Shaping a nanobody against LYR motif-containing protein 2

Our target is LYR motif-containing protein 2 from Gastropoda, possibly a single domain of it: MQFILRSEVLKLYRSFLRLSYKVEDKARRKELQYWIRSDFDSNKNHTEEEVIKMAISRGKLSLRELEQTIMIAK

Our starting nanobody, numbered sequentially like the target, is: QVQLQESGGGLVQAGGSLRLSCAASGSFFRIDRMGWYRQAPGKQRELVAHSTRGEPTKYADSVKGRFTISRDNAKNTVYLQMNSLKPEDTAVYYCNAEDSFLLSPPEEYWGQGTQVTVSS

Predicted starting complex, target first:
């Protein structure tokens, strides 16, 4: 279970970073990448399975929202 | 860091109208929940109205039928149309937003407030 959850977190992290490179403005792109890294770092030390699952669920929703926001902007 | 900027407050006679605006900046998302609270001198801050994506709008009983909240999601801006104003509506009106980002739980943000004064 735990290695599956860590794999999901890493998958989300890579997905957010990939999406960030669609932001054309370099300053905004760097700001977004800072937010991604900061949020991941804040959540990397969770040990409770349910806390990790809730974080993954929030991450999946946020990825969808960010993708829509970037598509609307260009 | 989400920042909220309120505008539209002022002095108005009873029975009049005002429209408050609150623009959110610094988010990469459309903000999930935005709303208005108010605080009169010596009283507790109370909910006036809030709008959450995918949910019905909620109003305090004291303002139902008189106040209307609306949102412009493209601008991350919330409005409060205040009609049939009464002296008891006199308060500082605060914009509130709740937003989440990535893996973290939702975080709450507040504006600095805008004064609304209703004279008789």
């Amino acid at each position: 279970m735990q290695f599956i959850l860590r794999s999901e977190v890493l998958k989300l992290y890579r997905s957010f970073l990939r999406l960030s490179y669609k932001v054309e403005d370099k300053a905004r792109r760097k700001e977004l990448q800072y937010w991604i890294r900061s949020d991941f770092d804040s959540n990397k030390n969770h040990t409770e399975e349910e806390v990790i699952k809730m974080a993954i669920s929030r991450g999946k929703l946020s990825l969808r929202e960010l993708e829509q926001t970037i598509m609307i902007a260009k | 860091q989400v920042q909220l900027q309120e505008s539209g407050g002022g002095l108005v006679q009873a029975g009049g109208s005002l429209r408050l605006s609150c623009a959110a900046s610094g988010s990469f998302f459309r903000i999930d929940r935005m709303g208005w609270y108010r605080q009169a001198p010596g009283k507790q801050r109370e909910l006036v109205a809030h709008s959450t994506r995918g949910e019905p709008t909620k109003y305090a009983d004291s303002v139902k039928g008189r106040f209307t909240i609306s949102r412009d999601n493209a601008k991350n801006t919330v409005y409060l149309q205040m009609n049939s104003l009464k002296p008891e509506d006199t308060a500082v009106y605060y914009c509130n937003a709740e937003d989440s980002f990535l893996l973290s739980p939702p975080e709450e943000y507040w504006g600095q407030g805008t004064q609304v004064t209703v004279s008789s």

Every structure and every change in binding here is a prediction, not a measurement.

We begin with S27T in the binder's CDR1 and S104I in its CDR3. When both are introduced, predicted binding is weakened. S27 only grazes target W35, but the S104 side chain hydrogen-bonds to target D39 and N43, which isoleucine's cannot do. That is a plausible cause, though the variant has no reliable pose to inspect. The starting design remains the parent, our best so far.

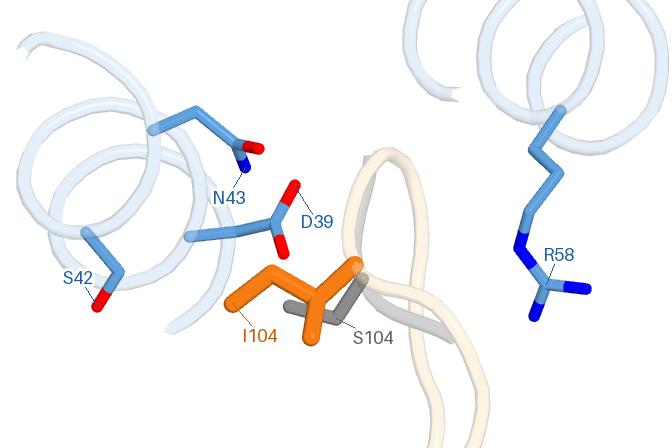
S104I near target D39, S42, N43 and R58, with the old side chain in gray, the new one in orange and target residues in blue. In every panel, a dashed line is a polar contact in that particular model; some don't hold up in repeat predictions, and the text doesn't count them.

The next step pairs L102H with S104D, and predicted affinity stands below the parent's. L102 rests against target F16, I36 and D39, a partly greasy patch that may not suit a bulky, polar histidine. Aspartate at 104 would bring a negative charge up to target D39. With no dependable pose, either could be responsible.

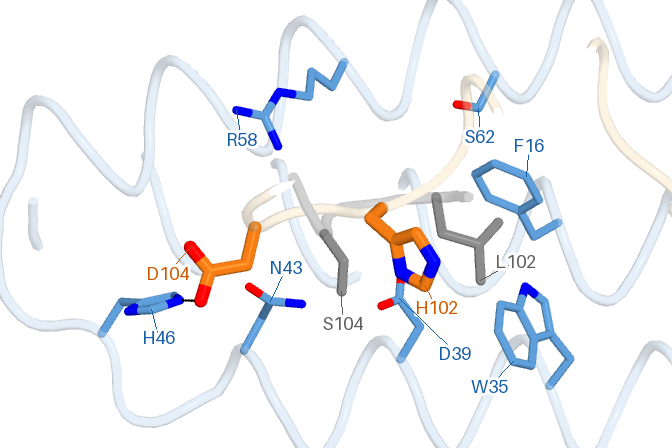
L102H and S104D, with target F16, W35, D39, N43, R58 and S62.

L102G is worth a look, because it improves predicted binding. Glycine gives up leucine's packing but keeps the backbone hydrogen bonds to target G59 and S62. Meanwhile binder F101 gains contact with target F16 and I36, and binder L103 reaches target V9. Removing a side chain apparently lets its neighbors settle in more fully. This design becomes the parent.

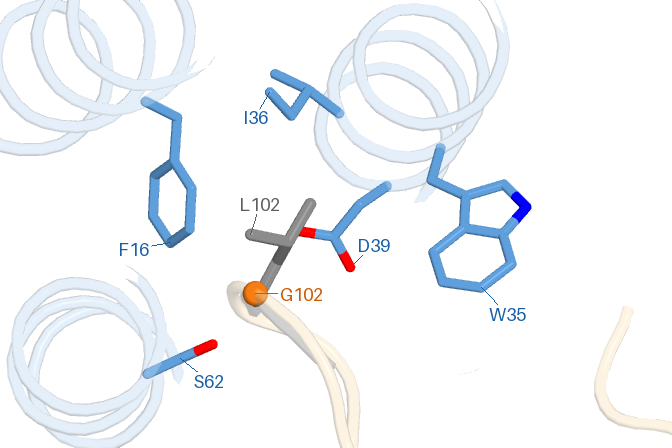
L102G, with target F16, W35, I36, D39 and S62.

When S27H and S104T go into this parent, modelled binding weakens, and no convincing pose emerges. Binder S27 is again marginal, while S104 bonds to target D39 and N43. Threonine keeps the hydroxyl, so if 104 is responsible, its extra methyl may fit poorly, but we cannot exclude the histidine.

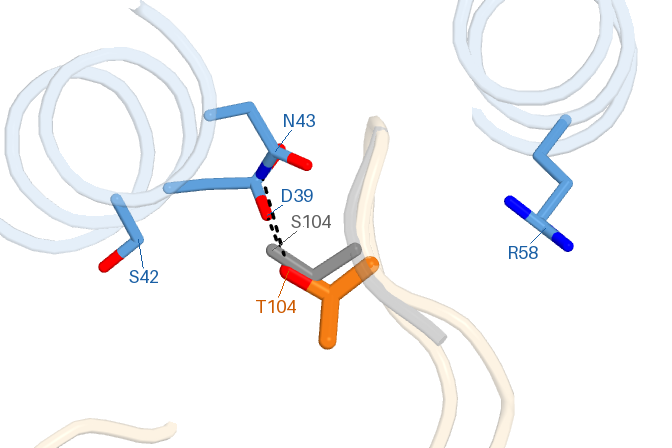
S104T, with target D39, S42, N43 and R58.

After F28R and R30K, both in CDR1, predicted affinity stands level with the parent's. Binder F28 lies against target R28, L32 and W35, and the arginine replacing it finds no lasting contact. Lysine at 30, however, forms a salt bridge with target E65, which the old arginine only brushes. A loss and a gain may be cancelling, and the parent stays.

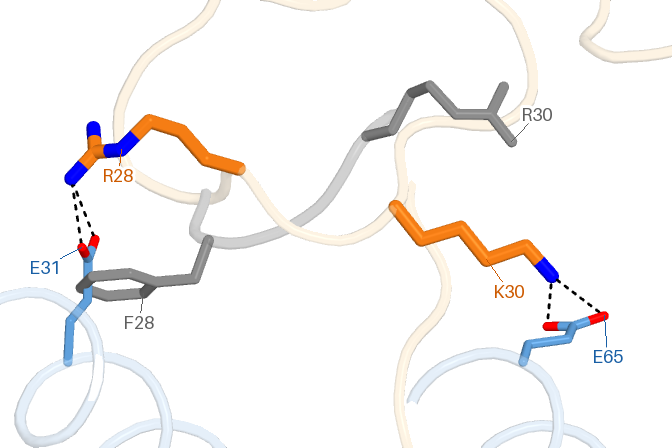
F28R and R30K near target E31 and E65, with the old binder laid onto the new pose.

Consider F28T with F29I, a pair that impairs predicted binding. In the parent, F28 covers target R28, L32 and W35, and F29 meets target L66. Trading both rings for smaller, branched side chains plausibly removes too much hydrophobic surface, although we have no reliable pose to confirm it.

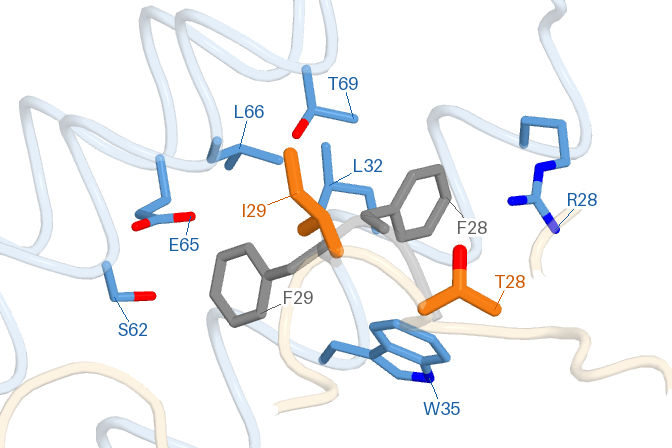
F28T and F29I laid onto the parent's pose, with target R28, L32, W35, E65 and L66.

When S104G is introduced alone, predicted binding is weakened and the pose becomes uncertain. Glycine could still offer the backbone bonds to target D39 and R58, but the side-chain bonds to D39 and N43 must go. With no second mutation to blame, we can infer that this side chain matters, perhaps also by steadying the loop.

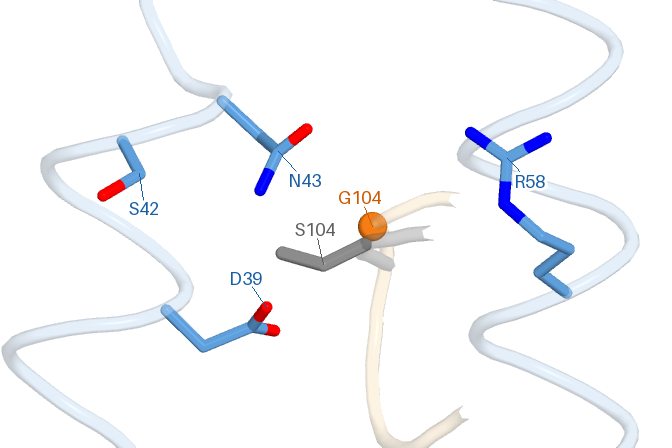
S104G, with target D39, S42, N43 and R58.

Computed affinity after F28P is about level with the parent's. Proline still sits against target L32 and W35, though it loses target R28, and binder F29 loses target L66. So this parent seems able to do without a ring like phenylalanine's at 28. With no gain, we keep F28.

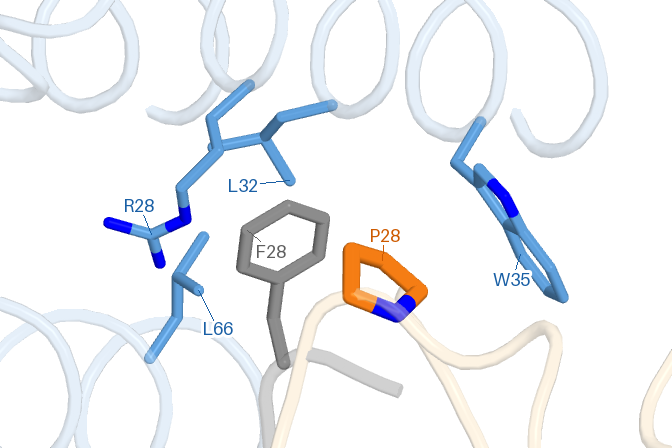
F28P, with target R28, L32, W35 and L66.

Now take S27V, L103Q and S104Y, which together severely impair predicted binding and leave no trustworthy pose. Binder L103 nestles among target V9, F40, N43, A55 and G59, largely nonpolar surroundings for a glutamine amide. Tyrosine puts a large ring where serine makes short hydrogen bonds. Both look costly, but we cannot separate them from each other or from S27V.

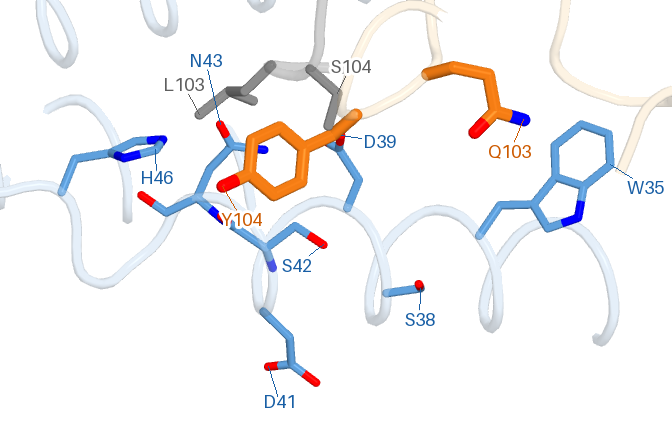
L103Q and S104Y laid onto the parent's pose, with target W35, D39, S42, N43 and H46.

When P105E enters CDR3, modelled binding is greatly weakened. Proline leans on target R58, and you might expect glutamate to pair with that arginine, yet no confident pose forms. Proline's rigid ring probably helps hold the loop in shape, a job an opposite charge cannot take over.

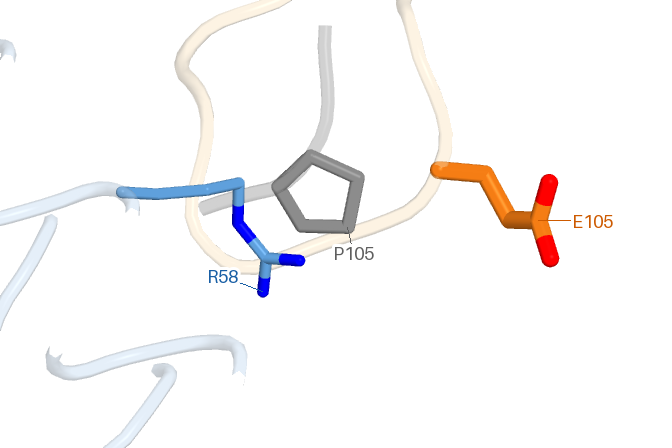
P105E laid onto the parent's pose, with target R58.

Predicted affinity after F28S stands about where the parent's does. The ring's packing on target R28, L32 and W35 disappears, but serine hydrogen-bonds to target R28, and binder S27 now settles against target W35. CDR1 seems able to trade one set of contacts for another. The parent is unchanged.

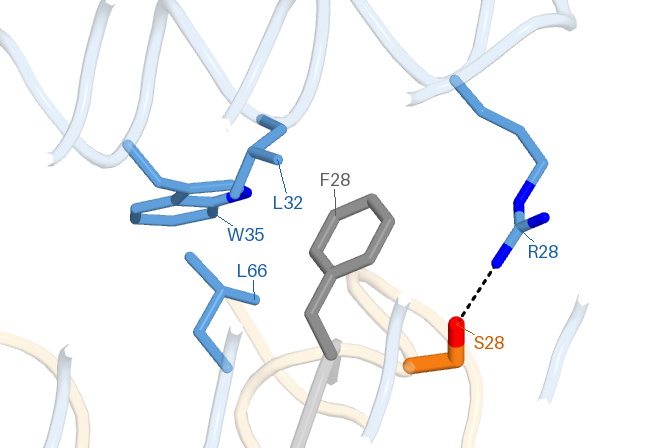
F28S, with target R28, L32, W35 and L66.

Look next at R53Y in CDR2 with S104H, a combination that sharply impairs predicted binding. Binder R53 only skims target E65 in this parent, but tyrosine removes a positive charge near that acid. Histidine can hydrogen-bond, yet may be too bulky for serine's place beside target D39 and N43. No reliable pose helps us divide the blame.

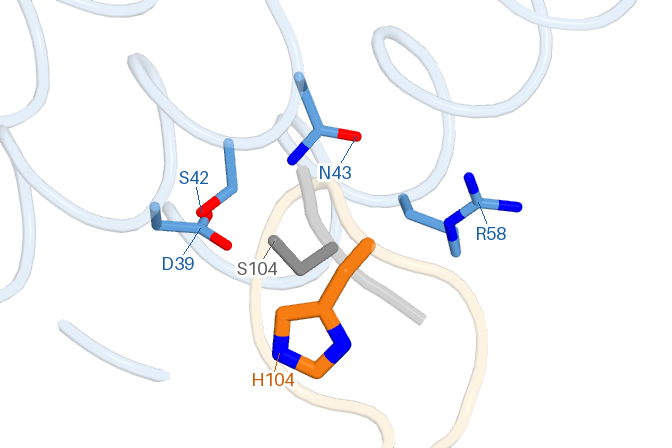
S104H, with target D39, S42, N43 and R58.

When S27A and S104D are introduced, predicted binding is much weakened, again without a dependable pose. S27 has little contact to lose. Aspartate at 104 normally cannot donate a side-chain hydrogen bond to target D39 and should repel it, so it is the likelier cause, though we never see it alone.

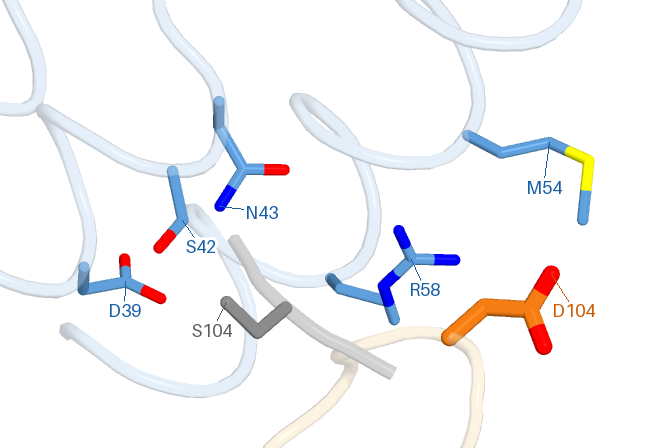
S104D laid onto the parent's pose, with target D39, S42, N43, M54 and R58.

After S100Q and L103M in CDR3, predicted affinity stands above the parent's. Glutamine lightly touches target R58 and S62, where serine has no steady contact. Methionine keeps the backbone bonds to target D39 and R58 and most of leucine's packing, giving up target G59 but reaching L12. A longer, flexible hydrophobic chain may fill this pocket better, although the credit belongs to the pair. Both mutations carry forward.

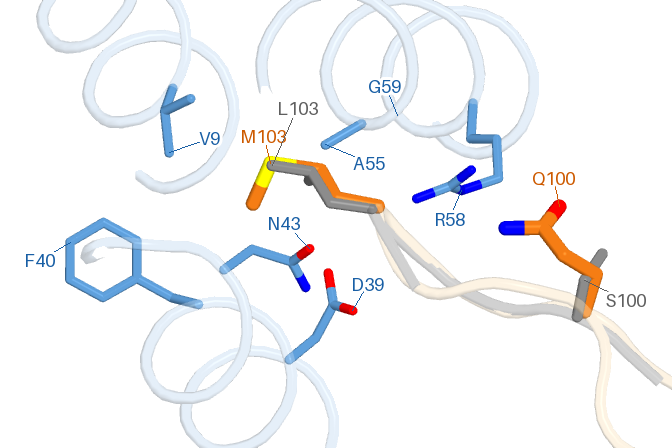
L103M and S100Q, with target V9, D39, F40, N43, A55 and R58.

R53Y by itself deserves attention, because it badly impairs predicted binding. In the current parent, binder R53 forms a salt bridge with target E65. Tyrosine cannot replace it, and no secure pose is found. The lost charge is a likely reason, with the ring's bulk possibly adding to it.

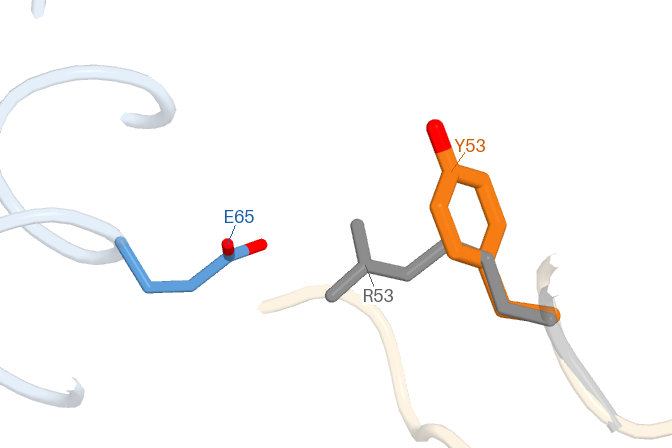
R53Y laid onto the parent's pose, with target E65.

When S27T, D99A and S104N are introduced together, predicted binding is improved. Neither T27 nor A99 holds a steady target contact. Asparagine, small, neutral and able both to donate and accept, preserves serine's bonds to target D39 and N43, along with the backbone bonds. CDR1 also rearranges: F28 exchanges target W35 for L66, F29 moves from target E65 and L66 to W35, and R30 gains target L61. We cannot assign the gain to one mutation, and all three join the parent.

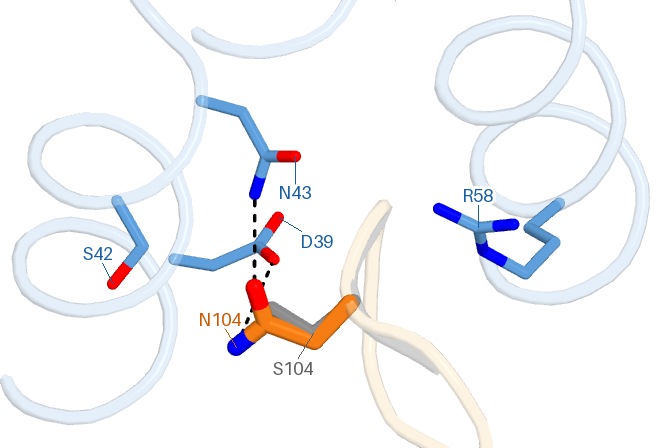
S104N, with target D39, S42, N43 and R58.

With R30S and F101P, predicted affinity falls far below the parent's. Binder R30 lies along target L61 and forms a salt bridge with E65, while F101 spreads across target F16, L32, W35, I36 and D39. Serine removes the charge, and proline removes the aromatic ring and constrains the backbone. Either might explain why no reliable pose remains.

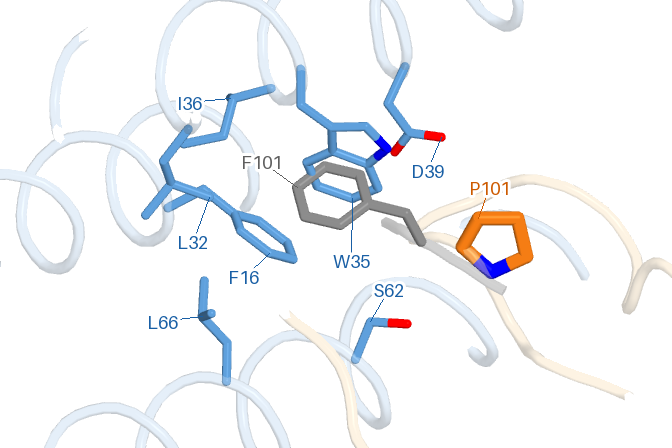
F101P, with target F16, L32, W35, I36 and D39.

D32E in CDR1 with R53K in CDR2 is worth a look, because it improves predicted binding. Lysine keeps arginine's salt bridge to target E65, consistent with a need for positive charge here. Binder position 32 has no steady contact before or after, and Q100 loses its packing on target R58. The contacts do not explain the gain, but the pair gives us a new parent.

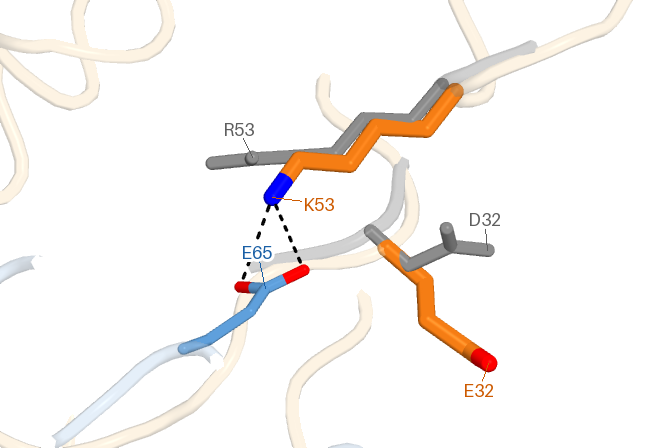
R53K and D32E, with target E65.

When F28Y is introduced, predicted binding is weakened. Tyrosine stays against target L32 and L66 and hydrogen-bonds to target R28, but loses the packing on R28 and E31. Binder G26 also loses its backbone bond to target R28, while Q100 regains target R58. The added hydroxyl seems to displace more than it supplies in this arrangement of CDR1, so we keep phenylalanine.

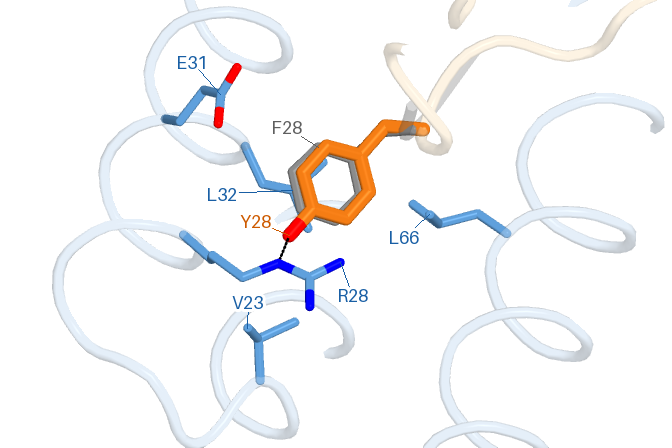
F28Y, with target V23, R28, E31, L32 and L66.

The best design overall therefore carries S27T, D32E, R53K, D99A, S100Q, L102G, L103M and S104N. It has a confidently modelled interface, and its predicted binding is far better than the starting nanobody's.

Its sequence is: QVQLQESGGGLVQAGGSLRLSCAASGTFFRIERMGWYRQAPGKQRELVAHSTKGEPTKYADSVKGRFTISRDNAKNTVYLQMNSLKPEDTAVYYCNAEAQFGMNPPEEYWGQGTQVTVSS

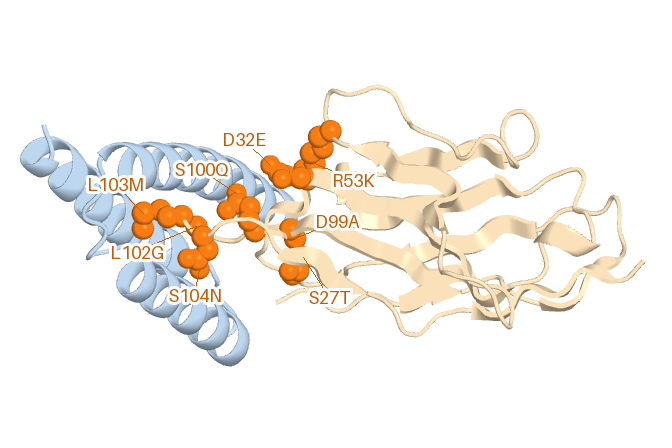
The whole final complex, with the target in pale blue, the binder in pale orange and side chains that differ from the start as orange spheres.

So what does this target want? The predictions favor a binder whose CDR3 residues 101 to 105 fit closely against its helices. The best design puts a large aromatic at 101, against target F16, L32, W35 and I36. Glycine is favored at 102, where it leaves room and bonds through its backbone to target G59 and S62. Position 103 suits a hydrophobic chain, here methionine, reaching target V9, L12 and A55. Position 104 suits a small, neutral hydrogen-bonding partner for target D39 and N43, either serine or asparagine, and 105 favors proline against target R58.

Beside that core, the predictions favor positive charge facing target E65, with lysine or arginine at binder positions 53 and 30. CDR1 adds hydrophobic cover over target L32, W35 and L66 through F28 and F29, though position 28 tolerates several replacements in an earlier parent.

The clearest things to avoid, each predicted to hurt on its own, are glycine at 104, glutamate at 105, tyrosine at 53 and, in the final setting, tyrosine at 28. Acidic, branched or bulky residues at 104, histidine at 102, glutamine at 103, proline at 101 and serine at 30 also look unfavorable, as does replacing both CDR1 rings, but we see those only in combination.